Interviewer: The target is a HutD-family protein, with this sequence: MRILRASGRAATPWSNGGGVTREIAAHPPGAGWDTFDWRVSLAEVTRDGPYSPLPGIRRILTVVDGGGLELTVDGTRCLLPDRFRPFAFPGGADTDSRLLDGPVVNLNVMVREGRAGAGVEMVRGTREVPPGDALVVAVEGRTDLSAPGTSGVRLERFDAALLTGPRGRQGARVRTDGVAALILLSGR

The starting minibinder is: MTYEDAIWELKEKFMDEDVDLDLRYDEEEEIFYADIDGEVIKYFGSAPEKVKKLVIEEIRKLRRR

Co-folded model of the target and the binder:
């Protein structure tokens, strides 16, 4: 289990001034845009605008703070007016974003099709972590993460824990008084 | 309120206006669909009251153009 605290996270301002991205984790470590298998980040978005196309990437976007946004994906208008509803779309699509009511914070999960897969579940209350690699992100409130043989760990907002290891990792449990994201990661 | 109530109220609110509304809720996918004069909009994860408000706002925007 590797703990990834929000306070240690580097910020990357966007060239257009419309936002800031903070990477939570990527695989393999140190991967760039053309080499990651999967990448998870938080983006603070303050302006409308197009997304750069990412061919071969599947994106799962979840609004975790703010008043929502509209994504137009290959001409289809998709409104995301509430927090904590994961939305999957092709990274290669022609995508434009419009803020519905002020700035948002988005949790972004990106996977390179053919090399990785991901699913995102929003957790309220208690959840056993399924076998395999997972990333747990505290997105609202306080989240506790425990596993057999550990004293457990407390995640504050936007802290994360990367759960990797031998096949069949068992007994890890998420408990939250708010909301946590459970990101299930797979290799191909 | 239910999504069926929201659909009924939207149709009633605009019944005397020249707008073509086709509204439905997909319970399995949790997506509300609004076809407003041929323009289709999908609403993800919103409560019926909020969706009703957002559809009213969208009708007004489309009518001002």
């Amino acid at each position: 289990m590797r703990i990834l605290r929000a306070s240690g996270r580097a910020a990357t301002p966007w060239s257009n001034g419309g936002g800031v991205t903070r990477e939570i984790a990527a695989h393999p470590p140190g991967a760039g845009w053309d080499t990651f298998d999967w990448r998870v980040s938080l983006a603070e978005v303050t302006r409308d605008g197009p997304y750069s196309p990412l061919p071969g990437i599947r994106r799962i976007l979840t609004v975790v703070d703010g008043g929502g946004l509209e994504l137009t994906v290959d001409g289809t208008r998709c409104l995301l007016p509430d927090r904590f509803r994961p939305f999957a779309f092709p990274g290669g699509a022609d995508t434009d974003s419009r803020l519905l009511d002020g700035p948002v914070v988005n949790l972004n999960v990106m996977v390179r099709e053919g090399r990785a897969g991901a699913g995102v579940e929003m957790v309220r209350g208690t959840r056993e972590v399924p076998p395999g690699d997972a990333l747990v992100v505290a997105v609202e409130g306080r989240t506790d993460l425990s596993a057999p043989g550990t004293s457990g760990v407390r995640l504050e907002r936007f802290d994360a824990a990367l759960l990797t290891g031998p096949r069949g990792r068992q007994g890890a449990r998420v408990r939250t008084d708010g909301v946590a994201a459970l990101i299930l990661l797979s290799g191909r | 309120m239910t999504y069926e109530d929201a659909i009924w109220e939207l149709k009633e609110k605009f019944m005397d206006e020249d707008v073509d509304l086709d509204l439905r809720y997909d319970e399995e996918e949790e997506i509300f669909y609004a076809d407003i004069d041929g323009e289709v909009i999908k609403y993800f994860g919103s409560a019926p009251e909020k969706v009703k408000k957002l559809v009213i706002e969208e009708i007004r925007k489309l009518r001002r153009r």

Designer: Every structure and binding effect we discuss is predicted by computation, not measured.

Interviewer: What happens with binder mutations E39K, I41V and S46A?

Designer: E39 forms a salt bridge with target R77, I41 rests against that arginine, and S46 hydrogen-bonds to target D82. Predicted binding is much weaker, with no reliable placement on the target. Lysine at 39 may repel R77, though its effect isn't isolated. The starting design remains the current lead.

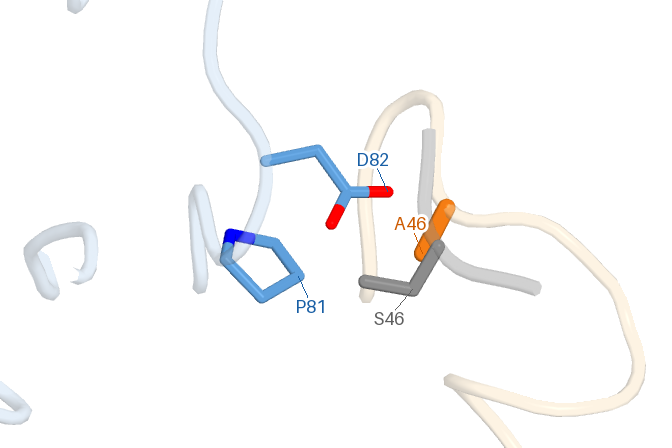
Binder S46A is shown near target P81 and D82, with the old side chain gray, the new one orange and target residues blue. Only one of the repeated predictions is pictured each time, with dashes for its possible hydrogen bonds; some don't hold up in repeat predictions, and the text doesn't count them.

Interviewer: And E29D, V40E and I41E?

Designer: E29 makes a backbone hydrogen bond to target R85, while V40 grazes target R77 and I41 lies against it. The modelled interaction gets far weaker, leaving the binding position uncertain. Glutamate could attract arginine, but perhaps isoleucine's nonpolar packing is worth more.

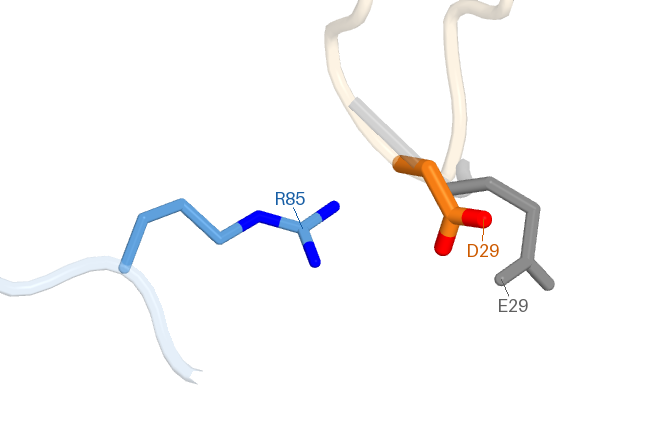
Binder E29D appears beside target R85, with the mutant overlaid on the earlier design's pose.

Interviewer: How about I41Y, F44Q and S46I?

Designer: I41 touches target R77 and S46 bonds to target D82. F44, on the binder's third strand, nestles among target C78, L80, R85 and F87. By the model, this mutant is much less likely to bind and has no dependable pose. Polar glutamine probably suits that largely nonpolar patch poorly.

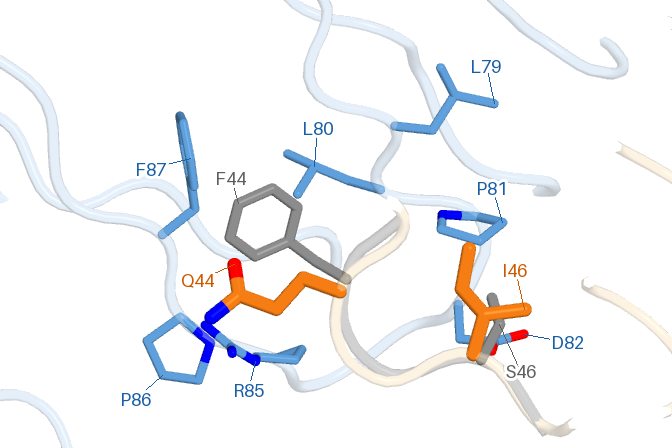
Binder F44Q and S46I are overlaid on the earlier pose near target L80, D82, R85 and F87.

Interviewer: What do V40K and K61R do?

Designer: V40 only brushes target R77, and K61, on the second helix, sits near the similarly charged target R98. Predicted binding is improved, making this the current lead. K40 still only brushes R77, and R61 now lies near that positive charge, so the contacts don't explain the gain.

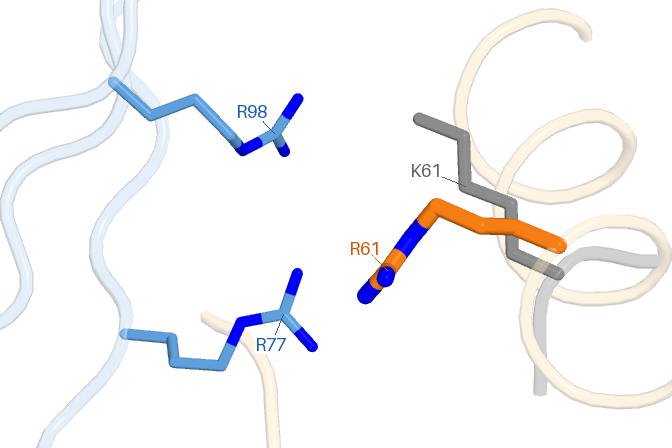
Binder K61R is shown with target R77 and R98.

Interviewer: What about I41E, F44M and E58N?

Designer: I41 and E58 meet target R77 through packing and a salt bridge, respectively, and F44 covers target C78, L80 and F87. This is expected to be a far weaker binder, with no trustworthy pose. It gives up both a flat ring and a helix charge complementing R77, and either could matter.

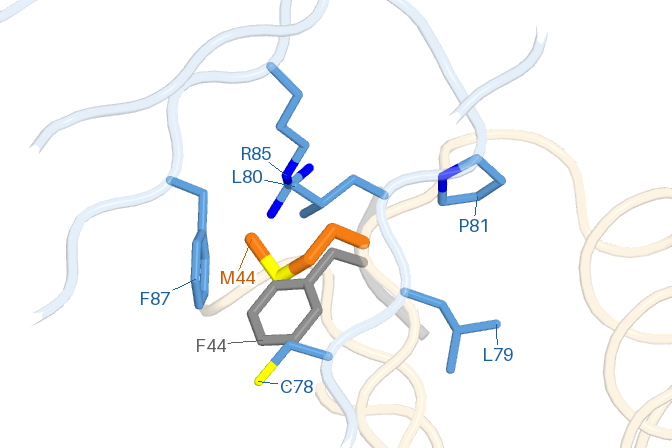
Binder F44M is drawn with target residues including C78, L80 and F87.

Interviewer: And E29W with F44P?

Designer: In the current lead, E29 just reaches target R85. F44, besides its ring contacts, hydrogen-bonds backbone to backbone with target L79. Predicted binding is sharply reduced, and no clear placement emerges. Proline lacks a backbone amide hydrogen and fits strands poorly, so it may disrupt that pairing.

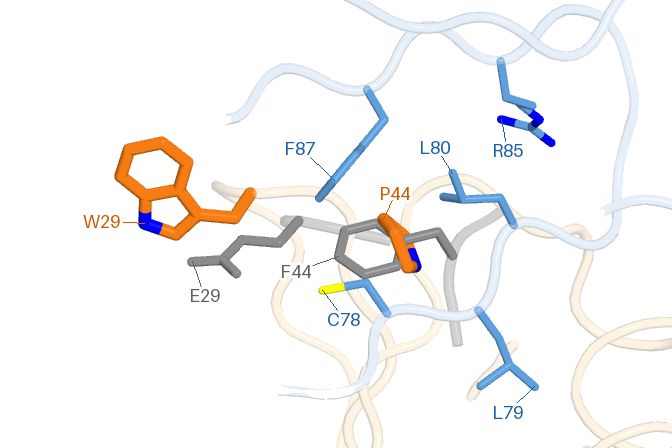
Binder F44P and E29W appear near target L79, R85 and F87.

Interviewer: Suppose E29W comes with E39D and F44L?

Designer: E29 skims target R85, E39 pairs with target R77, and F44 covers the nonpolar patch. The modelled interaction again gets much weaker, without a settled pose. Hydrophobicity alone may be insufficient at 44, although the shorter aspartate or bulky tryptophan could also be responsible.

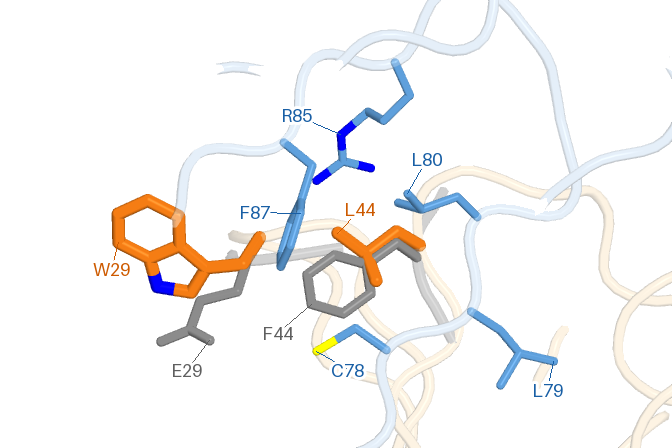
Binder F44L and E29W are shown with target C78, L80, R85 and F87.

Interviewer: How do K42Q, E58Y and R61E fare?

Designer: K42 leans on target T76 and pairs its backbone with target R77 and L79. E58 forms a salt bridge with R77, and binder R61 lies near it too. Predicted binding is far weaker, and the new contacts are uncertain. Losing the E58 salt bridge is one plausible cause.

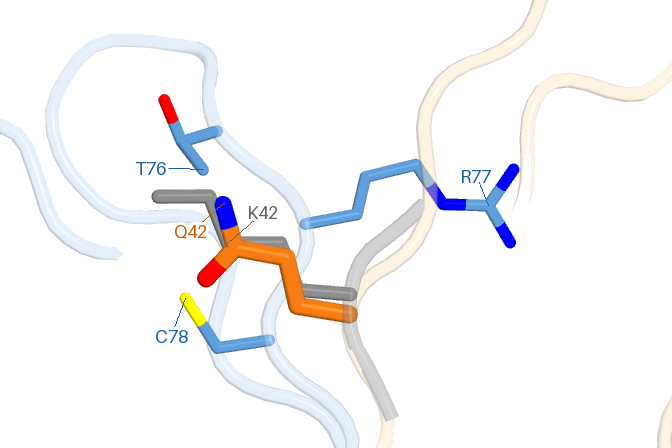
Binder K42Q is drawn beside target T76, R77 and C78.

Interviewer: And Y43A, S46T and R61K?

Designer: Y43 lies against target L79, S46 bonds to target D82, and R61 neighbors target R77. The model makes this mutant much less likely to bind and cannot place it reliably. Alanine may be too small to cover L79.

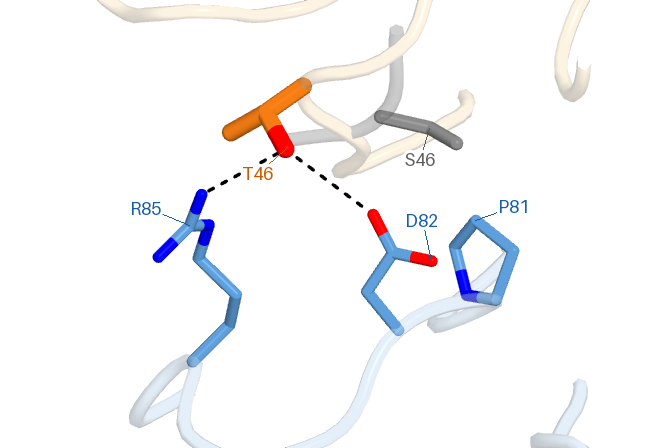
Binder S46T appears with target P81, D82 and R85.

Interviewer: What about K13L, Y43I and F44Y?

Designer: K13, on the first helix, has no lasting target contact. Y43 touches target L79, and F44 touches target C78, L80 and F87. Predicted binding is much stronger, and all three mutations join the current lead. I43 reaches target P81 as well as L79, Y44 keeps the ring contacts and backbone bond while adding target R85, and binder I41 now also meets L79. A strand-favoring isoleucine beside a retained aromatic ring plausibly fits more snugly, but no single mutation can take the credit.

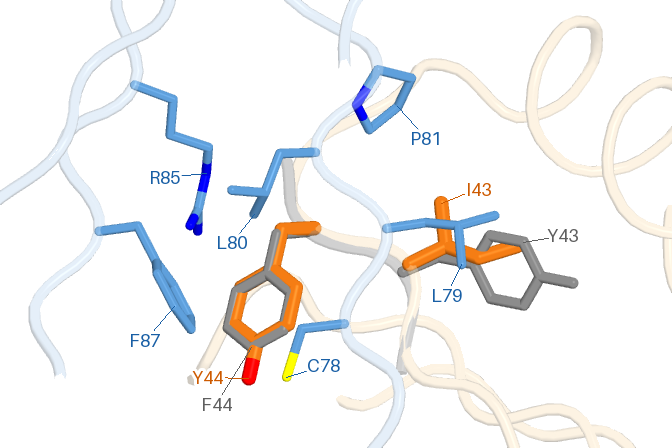
Binder F44Y and Y43I are shown with target C78 through P81, R85 and F87.

Interviewer: What happens with W8E, M15E and L62I?

Designer: W8 is in the first helix, M15 in a loop and L62 in the second helix, none steadily touching the target. The modelled interaction gets stronger, so this becomes the current lead. The replacements make no steady contact either, leaving the gain unexplained.

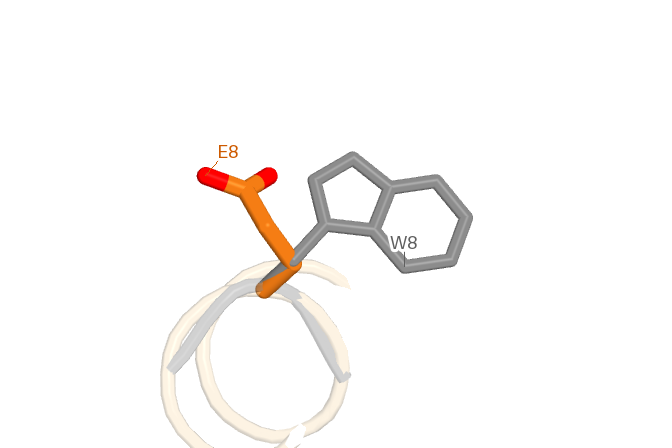
Binder W8E is shown with no target residue close enough to draw.

Interviewer: And Y44E, K50N and R61K?

Designer: Y44 covers the nonpolar patch, while K50 bonds to the backbone of target P81 and forms a salt bridge with target D82. R61 lies near target R77 and R98. Predicted binding is greatly reduced. E44 gains a salt bridge with target R85 but loses target C78, N50 scarcely reaches P81 and D82, and K61 stays near R98. The new charge pair apparently cannot make up for the losses.

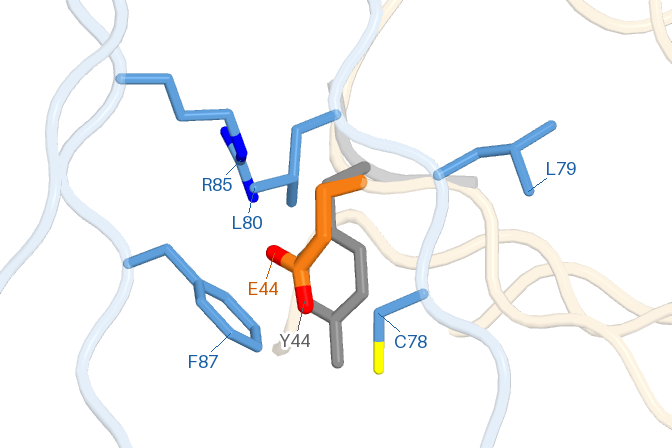
Binder Y44E is drawn with target C78, L80, R85 and F87.

Interviewer: How about K42F, I43K and Y44Q?

Designer: These consecutive strand residues lie along target T76 through P81, with Y44 also reaching target R85 and F87. The mutant is expected to be a much weaker binder and lacks a convincing pose. Polar side chains at 43 and 44 probably sacrifice nonpolar packing.

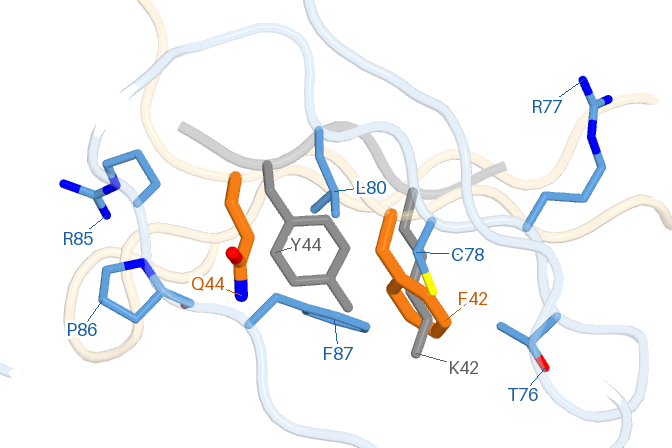
Binder Y44Q and K42F appear near target T76, C78, L80 and F87.

Interviewer: What do Y44D, S46V and L54K do?

Designer: Y44 occupies the patch, S46 bonds to target D82, and L54 rests on target P81. The modelled interaction gets far weaker. D44 forms a salt bridge with target R85 but loses target C78 and F87, and binder E29 loses its bond to R85. V46 touches P81 and D82 without the hydrogen bond, while K54 still meets P81. Again, an acid seems a poor substitute for the ring.

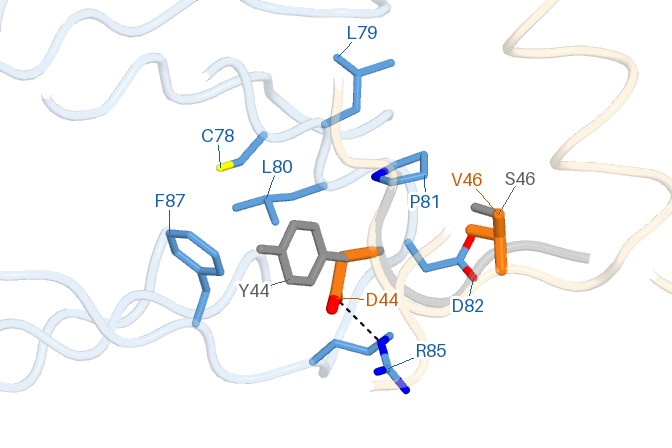
Binder Y44D and S46V are shown with target C78, P81, D82, R85 and F87.

Interviewer: And K42L, G45H and R61D?

Designer: K42 leans on target T76, loop residue G45 grazes target D82 and R85, and R61 neighbors target R77 and R98. Predicted binding is weaker. L42 keeps lysine's contacts, H45 presses against R85, and D61 makes no steady contact. Binder E29 loses its bond to R85, while binder E58 and R65 approach like charges at target E70 and R77, respectively. Those shifts may account for the decline.

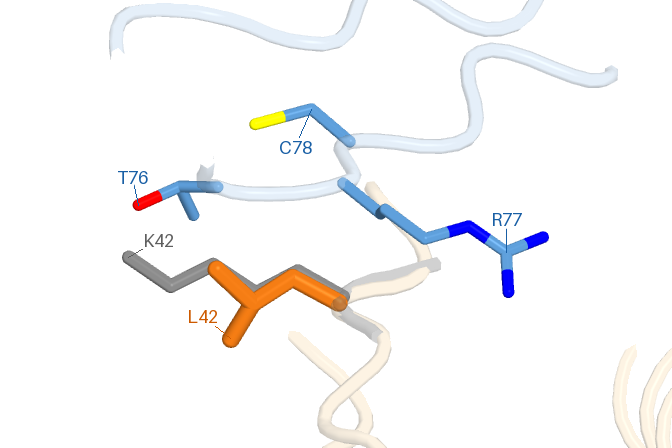
Binder K42L is drawn beside target T76, R77 and C78.

Interviewer: What about K42I with S46A?

Designer: K42 touches target T76, and S46 hydrogen-bonds to target D82. Predicted binding is essentially unchanged, so the current lead stays. I42 loses T76 but keeps its backbone bonds, A46 only skims target P81 and D82, and binder K50 gains packing against P81. Both original side chains therefore seem dispensable here.

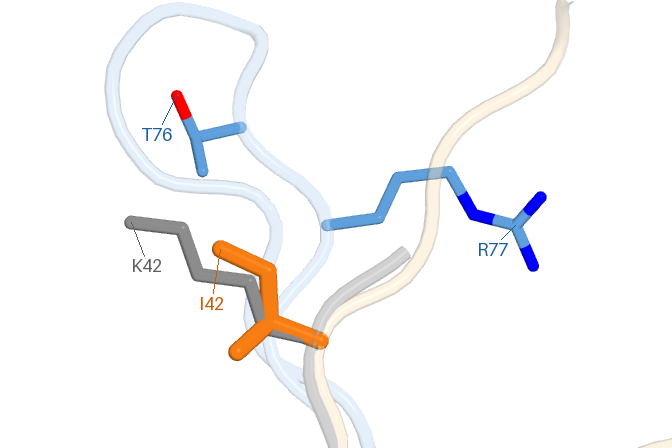
Binder K42I appears with target T76 and R77.

Interviewer: Which design comes out best overall?

Designer: The one carrying W8E, K13L, M15E, V40K, Y43I, F44Y, K61R and L62I. Its predicted binding is much stronger than the starting design's, and its interface is confidently modelled. Its sequence is: MTYEDAIEELKELFEDEDVDLDLRYDEEEEIFYADIDGEKIKIYGSAPEKVKKLVIEEIRRIRRR

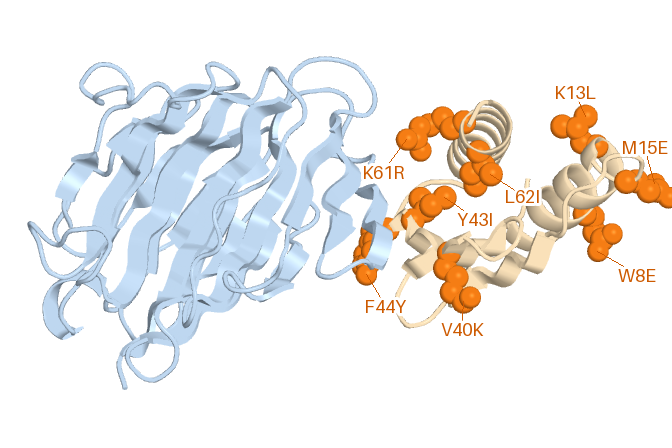
The final complex shows the target in pale blue and the binder in pale orange, with side chains that differ from the start as orange spheres.

Interviewer: What does this target want from a binder?

Designer: The predictions favor a strand whose backbone at 42 and 44 pairs with target R77 and L79. They favor nonpolar side chains such as isoleucine at 41 and 43, and an aromatic ring at 44 against target C78, L80, R85 and F87. Around that core, the best design places acids at 39 and 58 for target R77, with 58 also reaching target R98, and another at 30 for R85. Lysine at 50 complements target D82, and leucine at 54 covers target P81. The side chains at 42 and 46 look more flexible in identity.

The predictions argue against replacing the ring, even for a salt bridge, putting proline in the strand, or removing the partners of target R77. Because the mutations come in groups, each of these preferences remains an inference.